Target: a PaaI family thioesterase from Sphingomonadaceae, possibly one domain of a longer protein: MIVRLDPDGRARTRMFPERRHTNLADNLHGGTILSLIDVSLFSCSRMFGLIEAGTSVTLDLSVQFLGAGKADQPLDAVAELLKETRRLLFLRGLVEQDGEAIAAYSGTIRKPTAR

Starting binder, a nanobody numbered sequentially along the chain: QVQLQESGGGLVQAGGSLRLSCAASGNIFNIISMGWYRQAPGKERELVAGIRVVGSTKYADSVKGRFTISRDNAKNTVYLQMNSLKPEDTAVYYCAVRQFVDTETGKKKRYWGQGTQVTVSS

A model of the two together, with the target as the first chain:
Amino acid sequence: MIVRLDPDGRARTRMFPERRHTNLADNLHGGTILSLIDVSLFSCSRMFGLIEAGTSVTLDLSVQFLGAGKADQPLDAVAELLKETRRLLFLRGLVEQDGEAIAAYSGTIRKPTAR
Amino acid sequence: QVQLQESGGGLVQAGGSLRLSCAASGNIFNIISMGWYRQAPGKERELVAGIRVVGSTKYADSVKGRFTISRDNAKNTVYLQMNSLKPEDTAVYYCAVRQFVDTETGKKKRYWGQGTQVTVSS
Repeated sequence: MIVRLDPDGRARTRMFPERRHTNLADNLHGGTILSLIDVSLFSCSRMFGLIEAGTSVTLDLSVQFLGAGKADQPLDAVAELLKETRRLLFLRGLVEQDGEAIAAYSGTIRKPTAR
Repeated sequence: QVQLQESGGGLVQAGGSLRLSCAASGNIFNIISMGWYRQAPGKERELVAGIRVVGSTKYADSVKGRFTISRDNAKNTVYLQMNSLKPEDTAVYYCAVRQFVDTETGKKKRYWGQGTQVTVSS
């Protein structure tokens, strides 16, 4: 997976799904999309400089599947920070492919305890 | 590589105001934060104000309440509004960005502009 901060302040996590991640109708399994989303929550929080070391925990994840994803082309999760508190990060994102929304998500991460 | 262009420095009387600008161009991806440092003759360069990519800000204690940092994402430009200026604010002001150079390891590097002189007369 490739991670980048875009100039607009969003973090982008990109994967290249393969045909083994699809069903017989050439659509990506929901589990593949969920796996990208899960990685996106962690990677964007790190890229935003909000977590460095230690263990963070996903407390909540809500996903709306909006469209079918395809193999053999880039699949992006694009996330933004909604709110940061002392202990929590509230994030939302969109899974995109070729200009189409594949899923929308929101998640809550508990930051690692400072030592 | 990111390129930084500062502007807005100059000579001003104590109590006056200036607004510094720093436009980023070239490699504008993976910027974690942008900010302003200053260096007076014979002193070490010190942080004045910073703004993270997520919008949160920080300030040196000596400038809190007088200086405001802001960012225009569409122009990739950071601003420093400096109010109630004092002779002790006299320095060369440097724009800086902190940027990932390796996103897998999390390795970061700071890049500097050329600096702009701010002189506050008494």

Every structure and every effect described here comes from a structure prediction model, not an experiment, and may not reflect real binding.

### Candidate 1: F29Y

This mutation fell in CDR1 of the starting binder, the first parent sequence. There the F29 ring lay against R4, D6 and P7 of the target.

The short version for F29Y: likely better binding. The mutation was carried forward.

Y29 touched the same three target residues, so the contacts alone do not explain the gain. One plausible reason is that tyrosine keeps the aromatic ring and adds a polar hydroxyl, which may suit a spot with charged residues such as target R4 and D6.

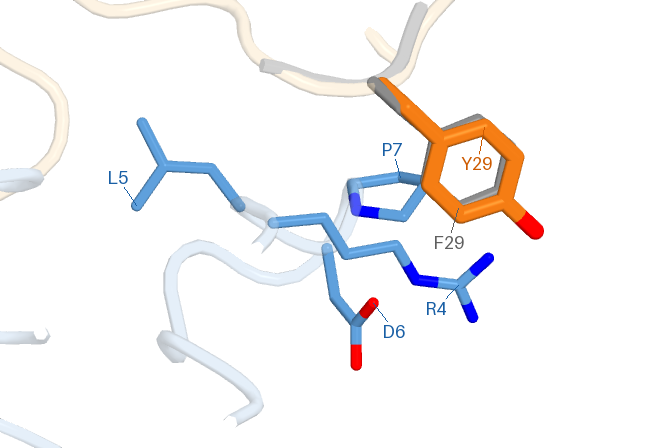
F29Y beside target residues R4, L5, D6 and P7, with the old side chain in gray, the new one in orange and the target's residues in blue. In every panel, a dashed line is a polar contact in that particular model; some don't hold up in repeat predictions, and the text doesn't count them.

### Candidate 2: N30D

Next door in CDR1, N30 of the parent sequence was tied closely to the target. It touched R4, its backbone hydrogen-bonded to the backbone of L5, and its side chain made a second hydrogen bond to that same L5 backbone.

Carrying N30D, the binder was predicted to form a far weaker interaction with the target than the parent sequence did. The mutation was dropped.

The model could not settle on a dependable placement for this binder, so there are no new contacts to read. The side chains are similar in size, but aspartate carries a negative charge where asparagine is neutral, and that change probably did not suit the L5 site.

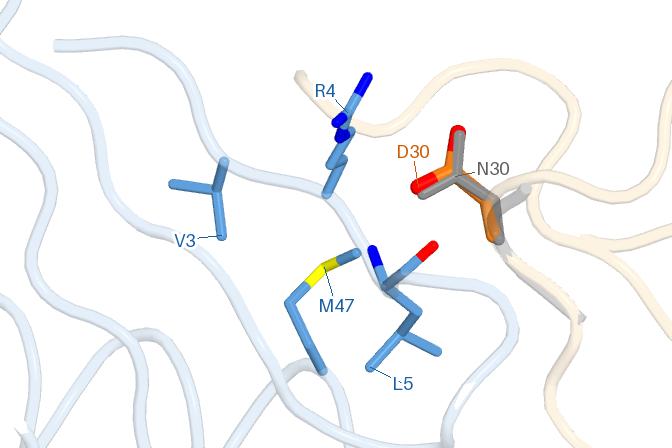
N30D laid onto the earlier design's pose, near target residues V3, R4, L5 and M47.

### Candidate 3: Y29I

This mutation returned to position 29, where the tyrosine of the parent sequence rested on target R4, D6 and P7.

As a result of Y29I, predicted affinity toward the target was lost, and by a large margin. Y29 stayed.

Again the model gave no trustworthy placement, so the new contacts are unknown. Isoleucine is greasy but has neither an aromatic ring nor a hydroxyl, and the loss of one or both is the likely problem.

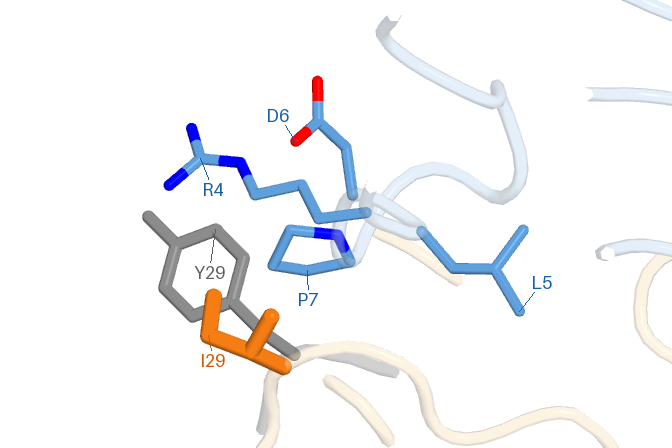
Y29I laid onto the earlier design's pose, near target residues R4, L5, D6 and P7.

### Candidate 4: I32L/G106Y

Two mutations came together here. In CDR1, I32 only grazed target L5. In CDR3, G106, which has no side chain beyond a hydrogen, made no lasting contact with the target.

Carrying I32L/G106Y, the binder was predicted to bind better than the parent sequence. Both mutations were carried forward, alongside F29Y.

L32 now sat against target F48, and Y106 covered R46 and M47. The likely reason is extra nonpolar and aromatic contact, but the two mutations were never separated, so neither can claim the gain.

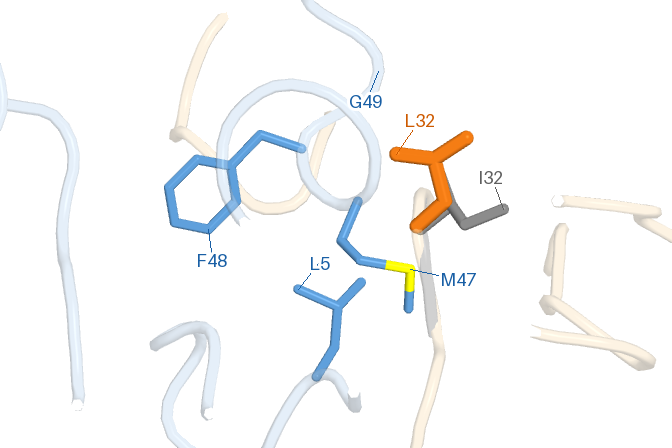
I32L, one of the two mutations in this candidate, near target residues L5, M47, F48 and G49.

### Candidate 5: N30T

Position 30 came up again. In the parent sequence, N30 still touched target R4 and still made both of its hydrogen bonds to L5, one from its backbone and one from its side chain.

Annotation for the binder: N30T was predicted to make it bind the target far worse. N30 was kept.

T30 did no more than graze L5. The neighboring Y29 took up a backbone hydrogen bond with L5, but it lost its contact with D6, while I28 left P7 and the N73 side chain lost its hydrogen bond to the D8 backbone. Threonine is polar too, but it is shorter and lacks the amide group, which probably left it unable to replace asparagine.

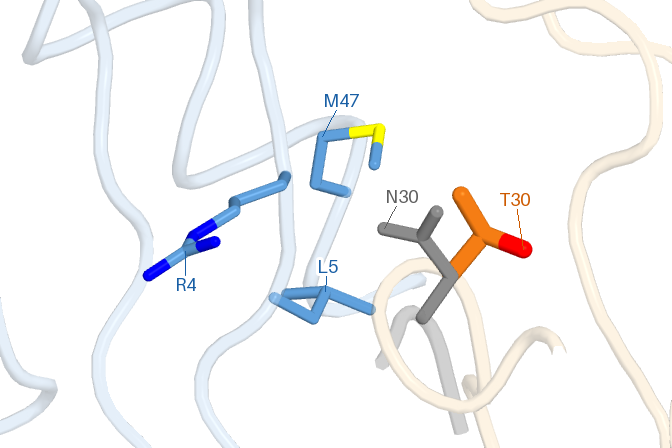
N30T near target residues R4, L5 and M47.

### Candidate 6: Y29K

This mutation put a long, positively charged side chain in place of Y29, which touched target R4, D6 and P7.

The short version for Y29K: likely worse binding. The parent sequence did not change.

K29 held no steady contact with the target. The disturbance spread to its neighbors: N30 lost both its contact with R4 and its backbone hydrogen bond with L5, and I28 came away from P7. V53 gained a contact with L5, which evidently did not make up for this. Lysine has no aromatic ring, and its positive charge probably sat poorly near target R4, which is also positive.

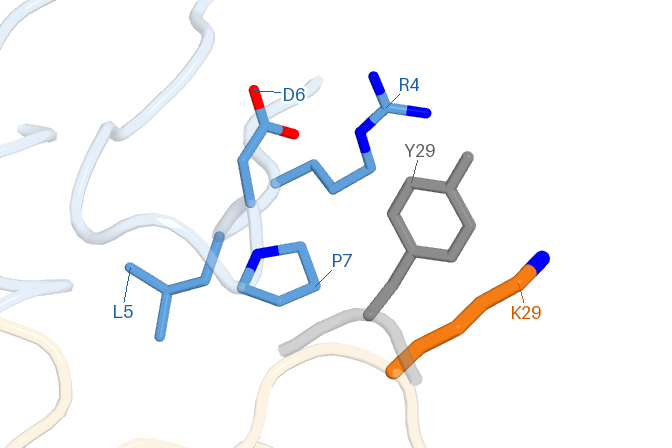
Y29K near target residues R4, L5, D6 and P7.

### Candidate 7: F100I

In CDR3 of the parent sequence, the F100 ring lay against target L5 and M47. This mutation replaced it with a smaller, nonaromatic side chain.

Carrying F100I, the binder was predicted to form an interaction with the target that about matched that of the parent sequence. With no gain to keep, F100 stayed.

I100 held on to M47 but let go of L5. Elsewhere, the T103 side chain lost a hydrogen bond to the backbone of target V3. The contacts suggest a loss that the ranking did not show. Perhaps a nonpolar side chain against M47 was enough here.

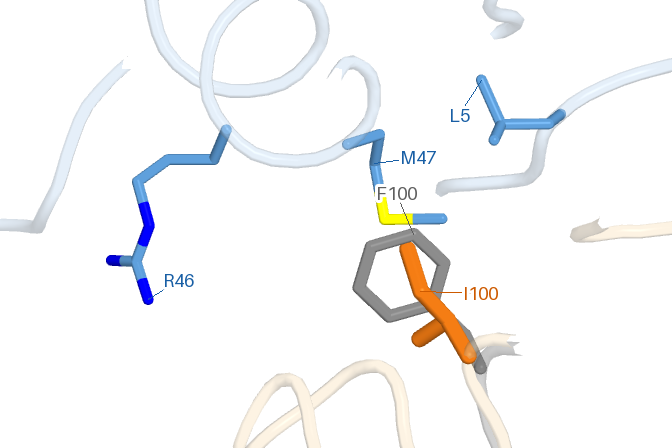
F100I near target residues L5, R46 and M47.

### Candidate 8: Y29D

Here the mutation gave position 29 a short, negatively charged side chain in place of the tyrosine that rested on target R4, D6 and P7.

As a result of Y29D, predicted affinity toward the target was lost. The mutation was not kept.

D29 merely skimmed L5. I28 lost P7, V53 lost G9, and the N73 side chain lost its hydrogen bond to the D8 backbone, against new contacts from L32 to G49 and from V53 to L5. Aspartate is too small to cover what the tyrosine ring covered, and its negative charge probably sat poorly near target D6.

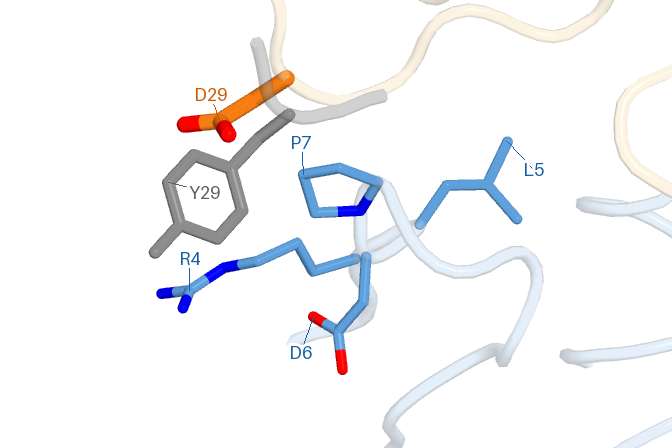
Y29D near target residues R4, L5, D6 and P7.

### Candidate 9: Y29D/T103P

This candidate paired Y29D with a mutation in CDR3. In the parent sequence, Y29 touched target R4, D6 and P7, while T103 rested on M47 and its side chain hydrogen-bonded to the V3 backbone.

Carrying Y29D/T103P, the binder was predicted to bind far worse than the parent sequence. Neither mutation was kept.

D29 had no steady contact at all. P103 stayed against M47 but lost the bond to V3, as proline has no hydroxyl. N30 also lost its backbone hydrogen bond with L5. Y29D alone had been predicted worse, though by less, so T103P probably added to the harm.

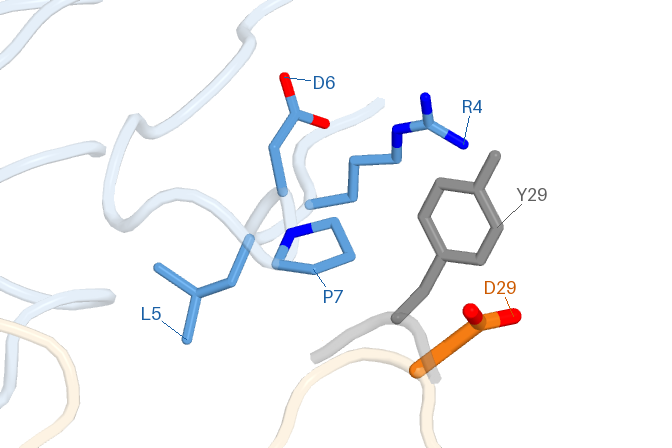
Y29D, one of the two mutations in this candidate, near target residues R4, L5, D6 and P7.

### Candidate 10: V53T/Y106F

One mutation fell in CDR2, where V53 rested on target G9 and F48. The other fell in CDR3, where Y106 covered R46 and M47.

Annotation for the binder: V53T/Y106F was predicted to make it bind the target about the same. The parent sequence stood.

T53 moved to L5, while F106 kept R46 and M47 and added F42. The R71 side chain gained a hydrogen bond to the P7 backbone, but the N73 side chain lost its bond to the D8 backbone and F100 lost L5. Gains and losses may simply have offset each other, and the pair does not show what either mutation does alone.

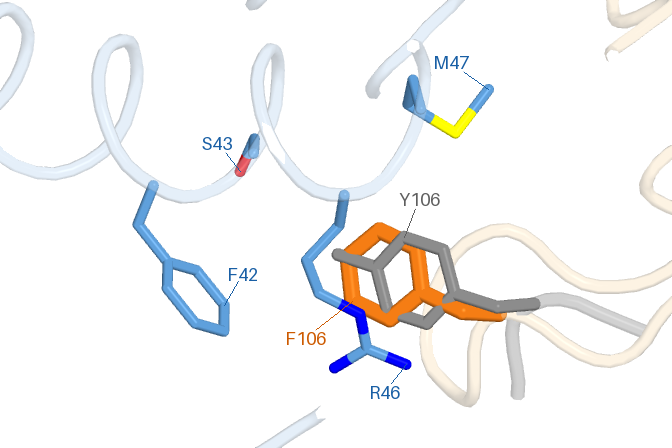
Y106F, one of the two mutations in this candidate, near target residues F42, S43, R46 and M47.

### Candidate 11: T103I

This mutation tested T103 by itself. In the parent sequence its side chain hydrogen-bonded to the backbone of target V3 and also lay against M47.

The short version for T103I: likely worse binding. T103 was retained.

I103 touched both V3 and M47, but only through nonpolar contact, and Y106 lost its hold on M47. The likely cost was the threonine hydroxyl, which isoleucine cannot replace. That reading is tentative, because the same bond to V3 also disappeared with F100I, without a predicted penalty.

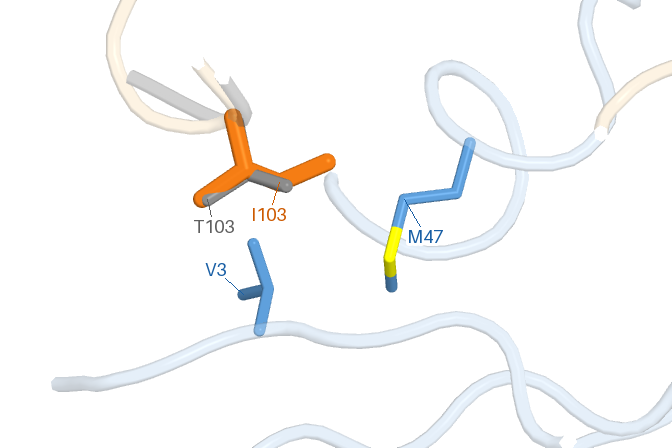
T103I near target residues V3 and M47.

### Candidate 12: F100Y

Position 100 was mutated again, this time to a residue that keeps the ring. F100 of the parent sequence lay against target L5 and M47.

Carrying F100Y, the binder was predicted to form a stronger interaction with the target than the parent sequence did. The mutation was carried forward, joining F29Y, I32L and G106Y.

Y100 kept both contacts, and its side chain added hydrogen bonds to the backbones of R46 and M47. As this was the only change, the gain belongs to it, and the added hydroxyl is the likely source.

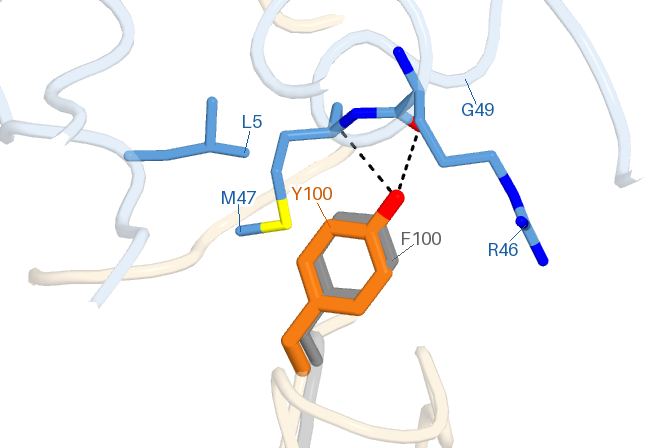
F100Y near target residues L5, R46, M47 and G49.

### Candidate 13: R52K/V53N

Both mutations lay in CDR2. R52 only skimmed target F48, G49 and L50, while V53 rested on G9 and F48.

As a result of R52K/V53N, predicted affinity toward the target was lost, by a large margin. Both mutations were dropped.

The model found no placement it could stand behind, so the contacts cannot show what failed. R52K keeps the positive charge, whereas V53N puts a polar amide where a nonpolar side chain had been. The second looks the more disruptive, but the pair does not prove it.

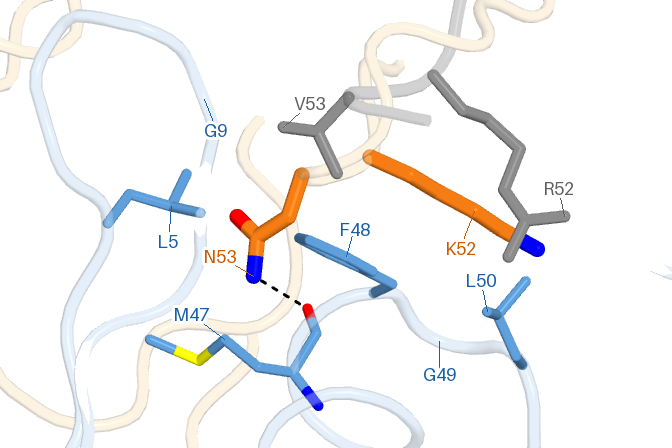
R52K and V53N near target residues L5, G9, M47, F48, G49 and L50.

### Candidate 14: I31V

In CDR1 of the parent sequence, I31 only just reached target L5. The mutation trimmed it slightly, to another nonpolar residue.

Carrying I31V, the binder was predicted to bind far worse than the parent sequence. I31 was kept.

V31 grazed L5 just as I31 had, so its own contacts do not explain the result. The changes were next door: I28 lost P7, and Y29 lost both R4 and D6. Isoleucine's slightly larger bulk may help hold this loop in shape, an indirect role.

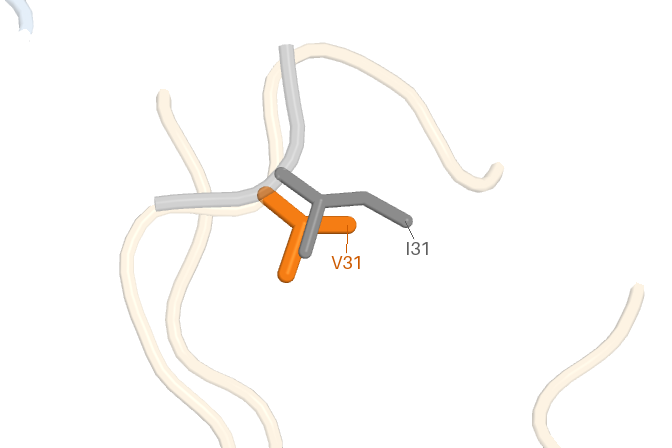
I31V, with no target residue close enough to be drawn.

### Candidate 15: Y29M

Position 29 was mutated once more, to a long, flexible, nonpolar side chain. Y29 still rested on target R4, D6 and P7.

Annotation for the binder: Y29M was predicted to make it bind the target worse. Y29 remained.

M29 kept R4 and P7 but lost D6. Methionine can fill space, but it offers neither the ring nor the hydroxyl of tyrosine, which probably explains the drop.

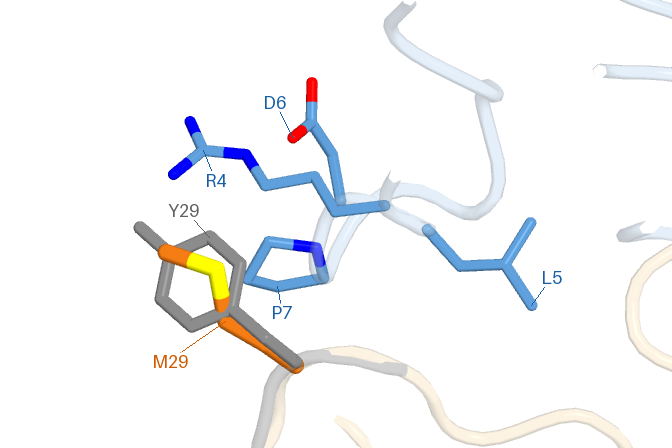
Y29M near target residues R4, L5, D6 and P7.

### Candidate 16: R52H

This mutation took R52 alone. In the parent sequence it made only glancing contact with target F48, G49 and L50.

The short version for R52H: likely little or no change. R52 stayed.

H52 rested on F48, and its side chain hydrogen-bonded to the F48 backbone, while V54 lost its contact with L50. The new bond looks useful, yet the prediction did not reward it, and the contacts do not clearly say why.

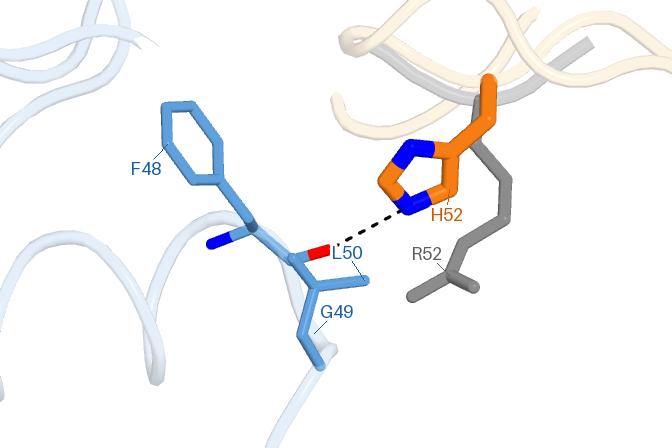
R52H near target residues F48, G49 and L50.

### Candidate 17: I31L/V53I

The two mutations joined CDR1 and CDR2. I31 barely met target L5, and V53 rested on G9 and F48.

Carrying I31L/V53I, the binder was predicted to form a far weaker interaction with the target than the parent sequence did. Neither mutation was kept.

L31 still only grazed L5, and I53 traded F48 for L5. A salt bridge appeared between binder K108 and target E52, but I28 lost P7 and Y29 lost R4 and D6, the same losses seen with I31V. Position 31 is therefore a likely culprit, though V53I may have contributed.

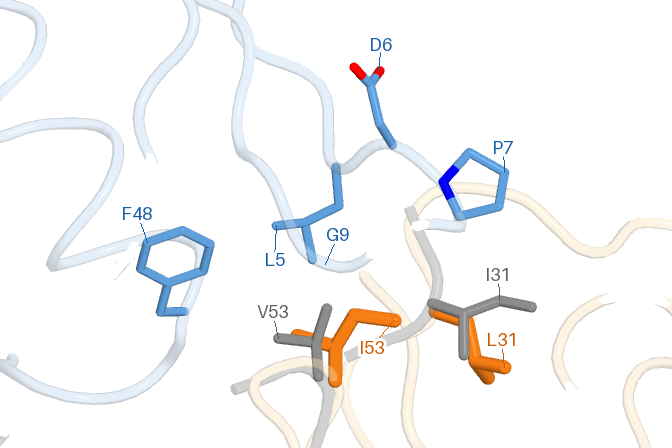
I31L and V53I near target residues L5, D6, P7, G9 and F48.

### The overall best

The best sequence was the one reached with F100Y. It carries F29Y/I32L/G106Y/F100Y and was predicted to bind far better than the starting binder: QVQLQESGGGLVQAGGSLRLSCAASGNIYNILSMGWYRQAPGKERELVAGIRVVGSTKYADSVKGRFTISRDNAKNTVYLQMNSLKPEDTAVYYCAVRQYVDTETYKKKRYWGQGTQVTVSS

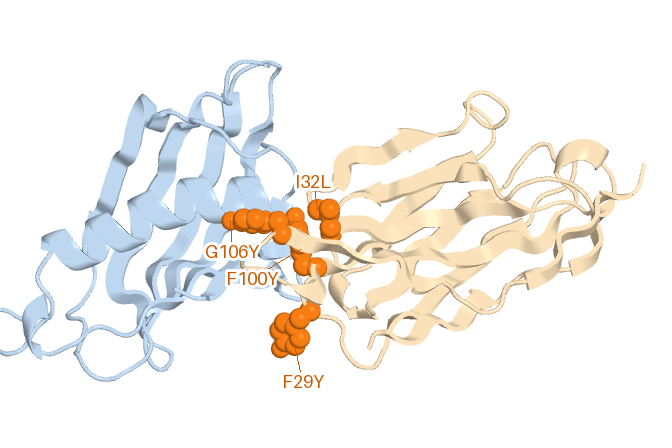
The whole final complex, with the target in pale blue, the binder in pale orange and the side chains that differ from the start as orange spheres.

### What this target wants from a binder

The predictions favor a CDR1 that lies closely along target residues R4 to P7. Position 29 wants tyrosine: phenylalanine ranked below it, and isoleucine, methionine, lysine and aspartate all fared worse. Position 30 wants asparagine, which bonds to the L5 backbone through both its backbone and its side chain; aspartate and threonine were both heavily penalized. Position 31 should stay isoleucine, even though it hardly touches the target.

In CDR3, the predictions favor tyrosine at 100, where a ring lies against L5 and M47 and the side chain bonds to the backbones of R46 and M47. Phenylalanine and isoleucine ranked about level with each other, below it. Threonine is the safest choice at 103, since isoleucine ranked worse and proline was tried only in a poor pair. Leucine at 32 and tyrosine at 106 helped as a pair, adding contact with F48, R46 and M47, but their shares are unknown.

CDR2 gives less certain lessons. Valine at 53 suits G9 and F48. Threonine there was tolerated alongside Y106F, while asparagine and isoleucine appeared only in pairs that failed. Position 52 accepted histidine without a clear change. I28, V54 and N73 were never mutated, so their value is suggested only by their contacts: I28 with P7, V54 with F48, L50 and L81, and N73 with D8.

What to avoid, then, is a charge or a nonaromatic side chain at 29, any of the tested replacements for N30, and even a small change at 31.